# Fitting a nanobody to a DUF4926 protein

A phenylalanine sits on a strand of our target, a DUF4926 domain-containing protein from Chroococcales, and the starting nanobody gathers around its ring with all three binding loops (CDRs) and a framework leucine. All structures and binding outcomes here are computed predictions, not laboratory measurements.

Target: MNKPELFDVIELLTDIPEFSLRKGEQGAIIDNYEDGVCSIEFTNKKGETTANCSIPQDKFTVVWSSKTEQWLTPIVPR

Starting nanobody: QVQLVESGGGVVQPGRSLRLSCAASGFTDGFRIMGWYRQAPGKQRELVAYITSSSGAIRYADSVKGRFTISRDNSKNTMYLQMNSLKPEDTAVYYCARFEYGDYAKRYWGQGTQVTVSS

In silico complex, binder last:
């Protein structure tokens, strides 16, 4: 499992109704906590913050690694 | 053509102050994640401070906390790093960075400005 890191882009695996966030929305990690919770920023297309909330890492997956600057895609077997 | 241009570096004595500027041009506007990194000779580039989108957090590396202040002037599309109580270990090339994410993800870098703290 890739450990979430600062400025990784994540994708929600579930809705988060209290912040009006939906499964599939992408945001960036802006803080990492010891208990497997990350502070994640979501923005609109203008770059304005629409939500900044703490989300447990079992509710999202990393889709872009800030360390490697690469999209994380499944390996397609051949 | 997108561009980040740093300025304000120089040579100063320990205990003095400098203010770095990062002017951004060519970006479709918005309050993206922006920050300052630095790289001393022979060392890896390290994050110094960042400020997130319009209502985001500000965070500092422990080594500069209490001495450095990041800020942003949206009317000038410019980010600042106020560096007080400078120490020889702050000597580095300072880079501003802008991180855009959403439909794509990309980090843009400036060319850097040298800060040298020596007696």
């Amino acid at each position: 499992m890739n450990k979430p890191e600062l400025f990784d882009v994540i994708e929600l695996l579930t809705d988060i109704p209290e912040f009006s966030l939906r499964k599939g929305e992408q945001g960036a990690i802006i803080d990492n906590y010891e208990d497997g919770v990350c502070s994640i920023e979501f923005t609109n297309k203008k770059g304005e913050t629409t939500a900044n909330c703490s989300i447990p890492q079992d509710k999202f997956t990393v889709v872009w690694s800030s360390k490697t600057e690469q999209w994380l895609t499944p390996i397609v077997p051949r | 053509q997108v561009q980040l241009v740093e300025s304000g570096g120089g040579v100063v004595q320990p205990g003095r102050s400098l203010r770095l500027s990062c002017a951004a041009s060519g970006f479709t506007d918005g309050f993206r994640i922006m920050g300052w990194y630095r790289q001393a000779p022979g060392k890896q580039r390290e994050l110094v401070a960042y400020i997130t989108s319009s209502s985001g957090a500000i965070r500092y590396a422990d080594s500069v906390k209490g001495r450095f202040t990041i800020s942003r002037d949206n009317s000038k599309n410019t980010m600042y790093l106020q560096m007080n109580s400078l120490k020889p270990e702050d000597t580095a090339v300072y880079y501003c960075a802008r991180f855009e994410y959403g439909d794509y993800a990309k980090r843009y870098w400036g060319q850097g400005t040298q800060v040298t703290v020596s007696s």

Numbering runs sequentially along each chain, not by an antibody scheme. That phenylalanine is target F7, and the site also includes hydrophobic V9, I30, W64 and W71 and acidic D31, E41 and E69. Mutations are always in the nanobody. Each variant is made from, and compared with, the best design so far: the working design.

## 1. E100D+A105V

In CDR3, E100 has no lasting target contact, while A105 rests against target W64 and W71. With both mutations applied, predicted binding is enhanced, and this becomes the working design.

V105 keeps both tryptophans and also reaches target V9, while D100 stays unengaged. Valine probably fills this hydrophobic patch better, though neither mutation is tested alone.

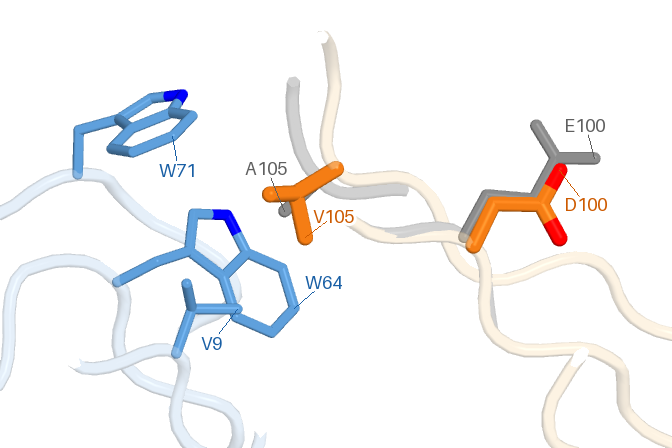
A105V and E100D with target V9, W64 and W71; in close-ups, old side chains are gray, new ones orange and target residues blue. Dashes in these pictures mark polar contacts in a single prediction; a bond that most other predictions lack is treated as absent in the text.

## 2. S53P+G102S+V105S

S53 in CDR2 hydrogen-bonds to target E41, G102 in CDR3 grazes target Q26, and V105 covers the tryptophan patch. Due to these mutations, the modelled interaction is severely undermined.

No reliable pose emerges. Proline cannot donate serine's hydrogen bonds, and a small polar residue at 105 seems ill suited to tryptophans, so either could contribute.

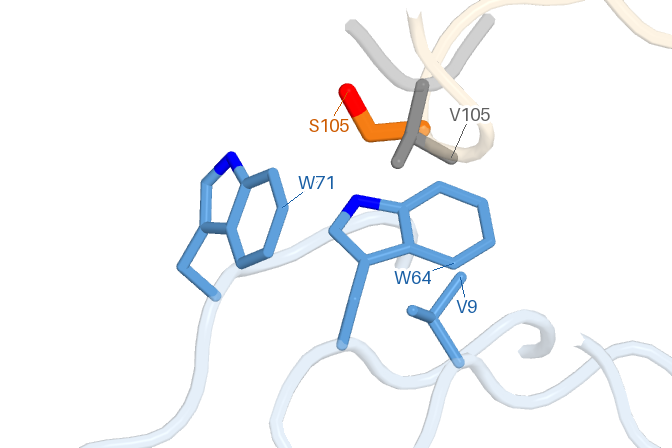
V105S with target V9, W64 and W71.

## 3. R32Y

R32 in CDR1 lies against target G47. If the binder undergoes R32Y, its complex is predicted to form more readily, so the mutation is kept.

Y32 makes no steady contact itself, but the pose shifts: binder F31 settles onto target E41 and T43, while binder S53 releases E41. The benefit may be indirect, perhaps from removing a positive charge near target K45 and K46.

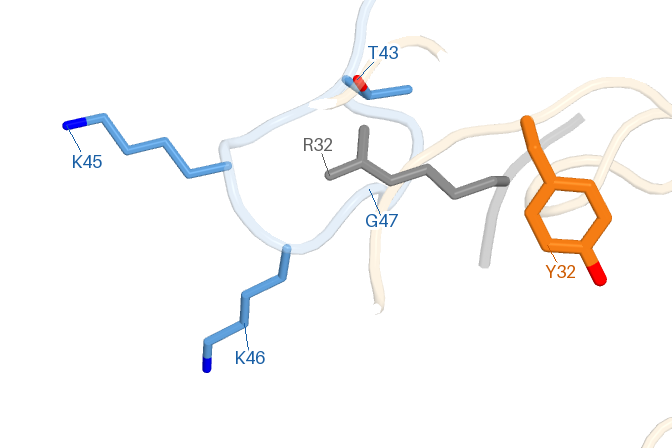
R32Y with target T43, K45, K46 and G47.

## 4. V105R+R107H

V105 touches target V9, W64 and W71. Nearby in CDR3, R107 hydrogen-bonds to the backbone of target S66 and forms a salt bridge with target E69. With this pair applied, predicted binding is greatly reduced.

R105 keeps valine's partners, H107 lacks the salt bridge, and binder F99 leaves target W64 and S66. Placing a charge on a hydrophobic patch is one plausible cost.

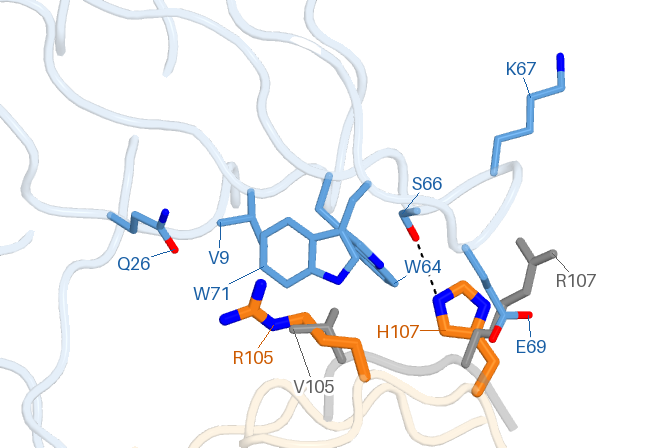
V105R and R107H with target V9, W64, S66, E69 and W71.

## 5. S54Y+A57W+R107K

In CDR2, S54 contacts the target's G47–T49 loop and A57 just brushes target I30, while R107 holds target S66 and E69. Due to these mutations, the computed interaction is reinforced, and all three carry forward.

Y54 lies on target E48 and T49. W57 spreads across target I30, D31, S39 and N52 and hydrogen-bonds to the I30 backbone. K107 keeps arginine's partners without the salt bridge. Broader CDR2 packing may help, but no mutation can claim sole credit.

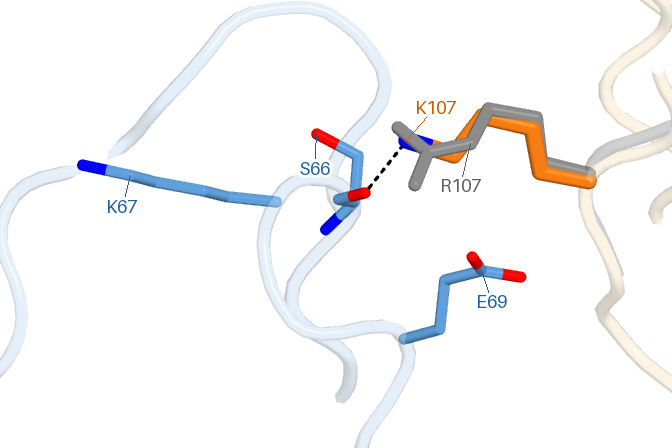
R107K with target S66, K67 and E69.

## 6. Y54N+R59K

Y54 leans on target E48 and T49, and R59 in CDR2 pairs with target D31. If the binder takes both mutations, the complex is expected to form far less readily.

K59 preserves the salt bridge, but N54 only skims target E41. The pose shifts, separating binder F31 from target E41 and binder Y50 from target I30. This rearrangement may matter more than either side chain's own contacts.

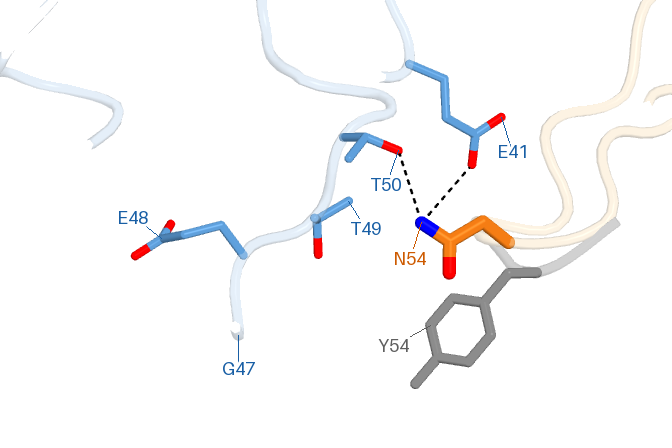
Y54N with target E41, G47, E48 and T49.

## 7. T52H

T52 in CDR2 sits against target I30. With T52H applied, predicted binding drops sharply.

The nanobody can no longer be placed with confidence. A likely explanation is that histidine's ring is too large for the space threonine occupies.

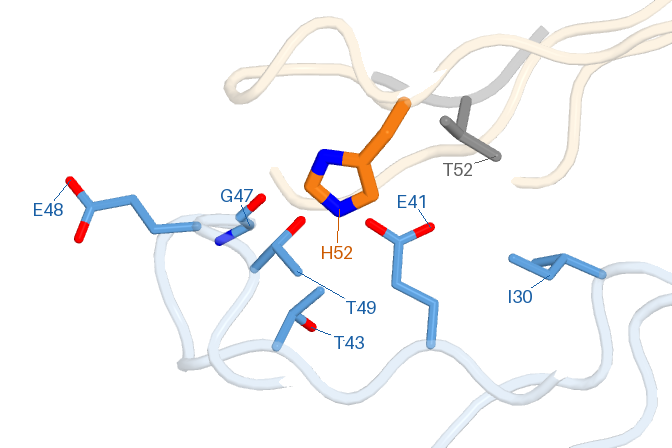
T52H with target I30, E41 and T43.

## 8. F31I+S55D+K106D

F31 covers target E41 and T43, S55 in CDR2 hydrogen-bonds to that same glutamate, and K106 in CDR3 grazes target W64 and E69. Due to this trio, the predicted interaction is badly weakened.

There is no dependable pose to inspect. Both new aspartates would sit near target glutamates, suggesting repulsion, and losing the ring at 31 could add to the damage.

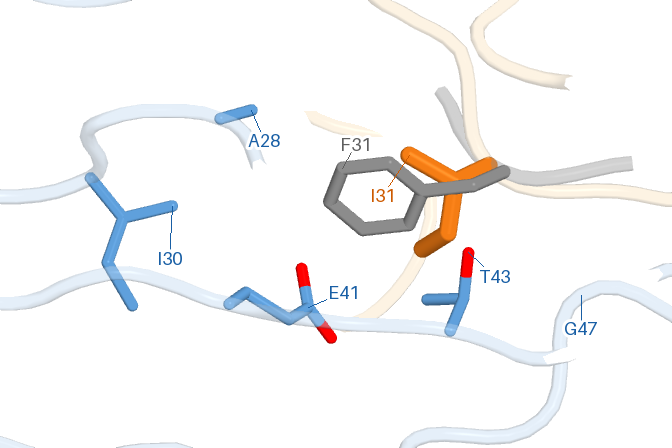
F31I with target A28, I30, E41 and T43.

## 9. G30I

G30 in CDR1 lightly touches the target's K45–G47 loop. If it becomes isoleucine, the complex is predicted to form much less readily.

The new side chain finds no steady partner, and neighboring F31 loses target E41. Glycine may allow a loop shape that residues with side chains struggle to adopt.

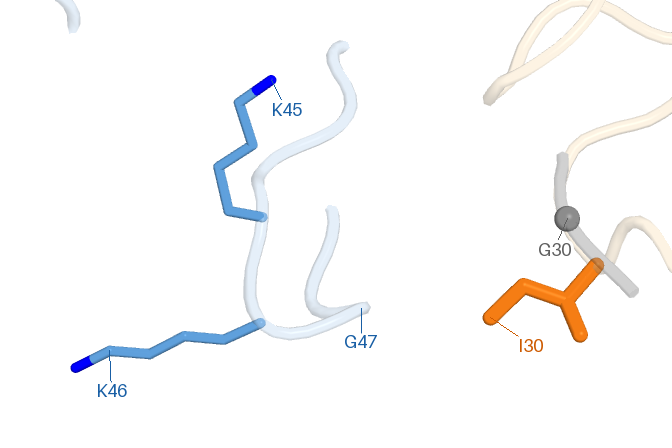
G30I with target K45, K46 and G47.

## 10. Y50L+T52L+Y54L

Y50 in CDR2 nestles against target L6, F7 and I30 and hydrogen-bonds to the I30 backbone. T52 also meets target I30, and Y54 meets target E48 and T49. With three leucines installed, modelled binding is greatly reduced.

No convincing complex results. Leucine offers neither a flat ring nor a hydroxyl, so hydrophobicity alone seems insufficient here.

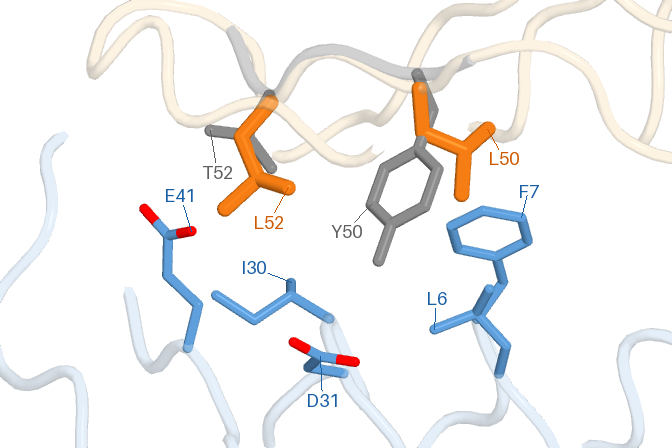
Y50L and T52L laid onto the working design's pose, with target L6, F7, I30, D31 and E41.

## 11. I33W+W57V+K107H

I33 in CDR1 touches target F7, W57 spans the area around target I30, and K107 holds target S66 and E69. Due to these changes, the computed interaction is heavily undermined.

The pose is too uncertain to assign blame, though a tryptophan at 33 might crowd the residues around target F7.

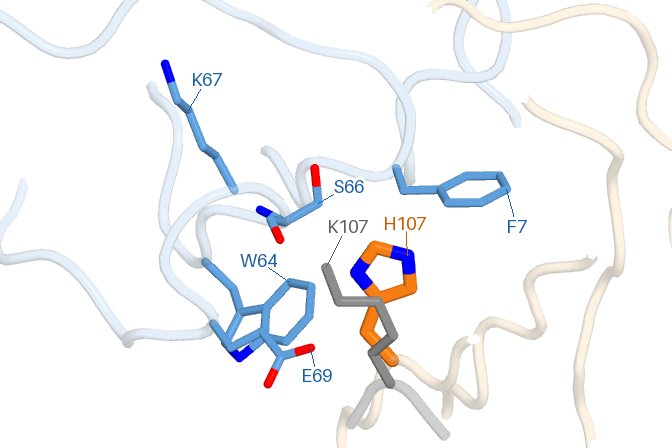
K107H with target F7, W64, S66, K67 and E69.

## 12. Y50R

Y50 bridges target L6, F7 and I30. If the binder undergoes Y50R, its complex is expected to form far less readily.

No trustworthy pose remains, and here a single mutation is responsible. Flexible, charged arginine is probably a poor substitute for a ring among hydrophobic neighbors.

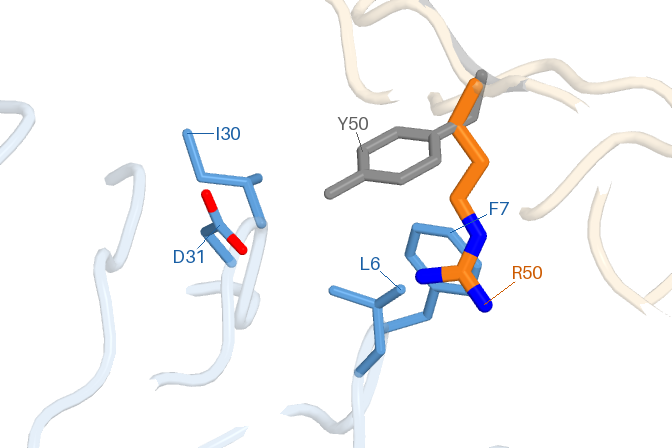
Y50R laid onto the working design's pose, with target L6, F7, I30 and D31.

## 13. Y50M+Y54R+R59F

Y50 engages target L6, F7 and I30, Y54 rests on target E48 and T49, and R59 pairs with target D31. With all three replaced, predicted binding falls steeply.

M50 retains only target F7, R54 turns to target G47, and F59 touches target L6 instead of D31. Losing tyrosine's packing and backbone hydrogen bond at 50 is a plausible contributor.

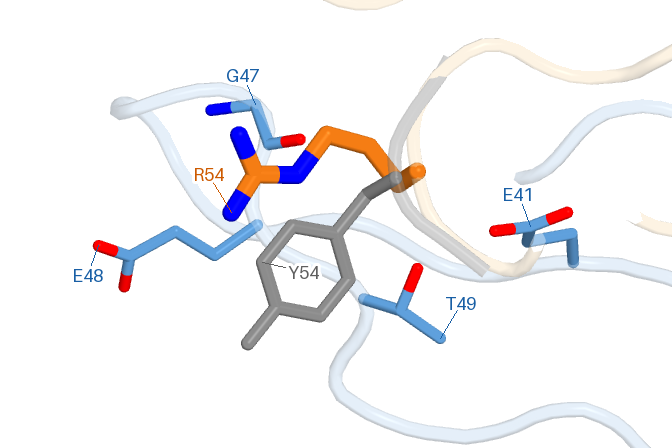
Y54R with target E41, G47, E48 and T49.

## 14. G30A+Y54P

G30 skirts target K45–G47, and Y54 lies farther along that loop. Due to this pair, the modelled interaction is weakened, though less drastically than in the previous variant.

A30 has no stable contact, P54 moves onto target E41, and binder Y50 stops packing against target I30. Both mutations restrict the backbone, which may hinder the loops from fitting.

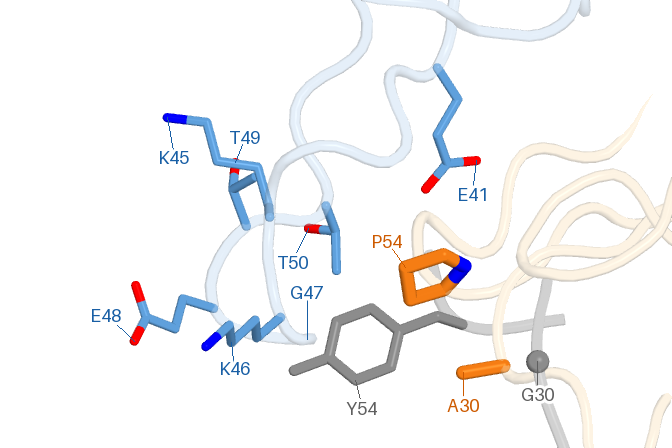
G30A and Y54P with target E41 and K45 through T50.

## 15. Y54P+R59Y+K107R

Y54 contacts target E48 and T49, R59 target D31, and K107 target S66 and E69. If the binder takes these mutations, the complex is predicted to form much less readily.

R107 regains its salt bridge to target E69, but neither P54 nor Y59 holds the target. The restored charge pair apparently cannot offset a loosened CDR2.

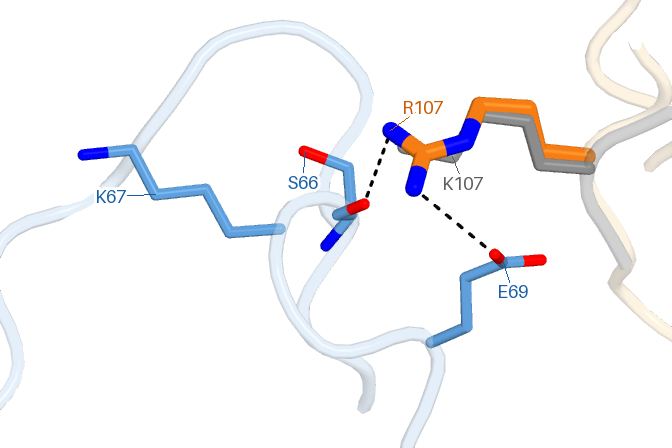
K107R with target S66, K67 and E69.

## 16. Y54G+W57T

Y54 covers target E48 and T49, and W57 covers target I30, D31, S39 and N52. With both rings removed, predicted binding is roughly maintained, and the working design stays unchanged.

G54 makes only glancing contacts, and T57 keeps just target I30. However, binder T52 gains a hydrogen bond to target E41, and the backbone of binder S55 bonds to target E41 and T49. These may compensate for the lost packing.

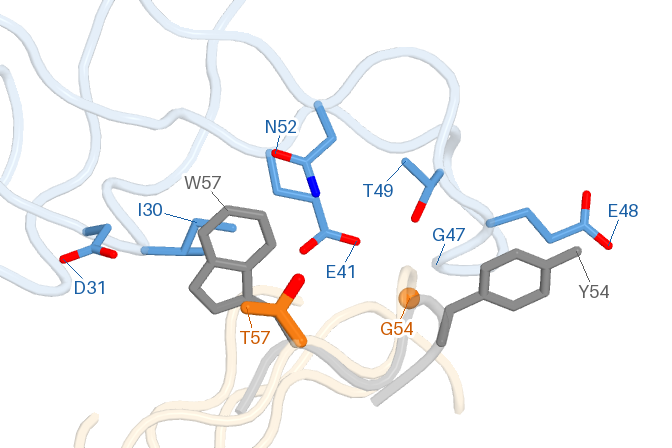
Y54G and W57T with target I30, D31, E41, E48, T49 and N52.

## 17. F31Y+R59N+F99Y

F31 lies on target E41 and T43, R59 pairs with target D31, and F99 in CDR3 touches target F7, W64 and S66. After these mutations, the computed interaction is essentially undisturbed, and they are not carried forward.

Y31 adds a hydrogen bond to target E41, N59 trades the salt bridge for a hydrogen bond, and Y99 keeps target F7 and W64. Gains and losses may cancel.

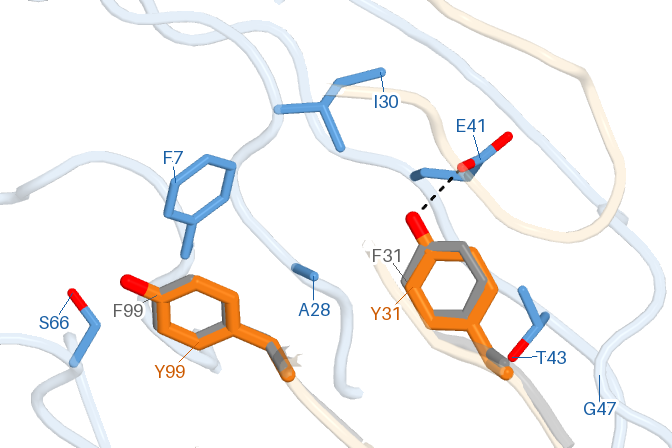
F31Y and F99Y with target F7, E41, T43 and S66.

## 18. F31Y

Now F31, resting on target E41 and T43, changes alone. If the binder undergoes only F31Y, its complex is expected to form far less readily.

This time Y31 leaves target E41 and hydrogen-bonds to the backbone of target N44 and K45, while binder W57 loses its bond to target I30. The hydroxyl may draw the interface out of line, an effect that seems to depend on the residues at 59 and 99.

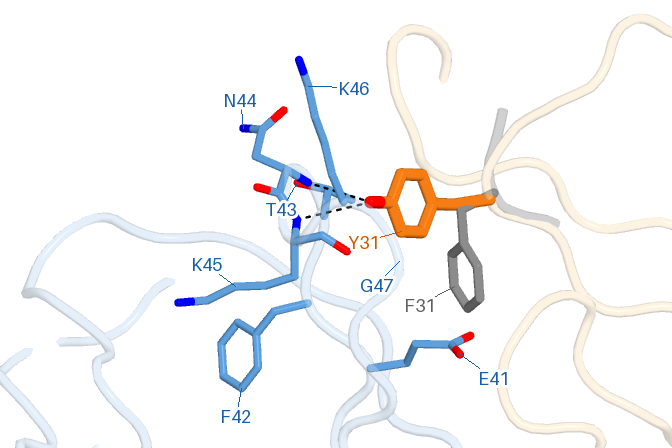
F31Y with target E41, T43, N44 and K45.

## What this target wants

The best design is variant 5, carrying R32Y+S54Y+A57W+E100D+A105V+R107K. Its interface is confidently modelled, and its predicted binding is far better than the starting nanobody's.

Final nanobody: QVQLVESGGGVVQPGRSLRLSCAASGFTDGFYIMGWYRQAPGKQRELVAYITSYSGWIRYADSVKGRFTISRDNSKNTMYLQMNSLKPEDTAVYYCARFDYGDYVKKYWGQGTQVTVSS

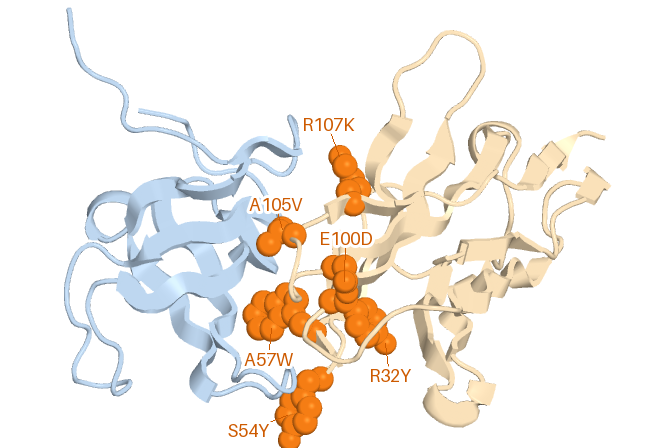
The final complex, with the target pale blue, the binder pale orange and side chains that differ from the start as orange spheres.

The predictions favor a hydrophobic core: binder I33, L47, Y50 and an aromatic residue at 99 around target F7, Y101 on target V9 and A28, and valine at 105 against target W64 and W71. Beside target I30, single mutations support keeping tyrosine at 50 and compact threonine at 52. In CDR1, they favor glycine at 30, phenylalanine at 31 and tyrosine over arginine at 32.

Around that core, the favored designs give the target's acids polar partners: serine at 55 for E41, arginine at 59 for D31 (asparagine serves in one combination), and lysine or arginine at 107 for E69. Aromatics at 54 and 57 pack broadly, although glycine and threonine together do about as well.

The predictions disfavor arginine at 50, histidine at 52, bulk at 30 and F31Y alone. With less certainty, since these come in combinations, they also argue against polar or charged residues at 105, prolines in CDR2 and aspartates facing the target's glutamates.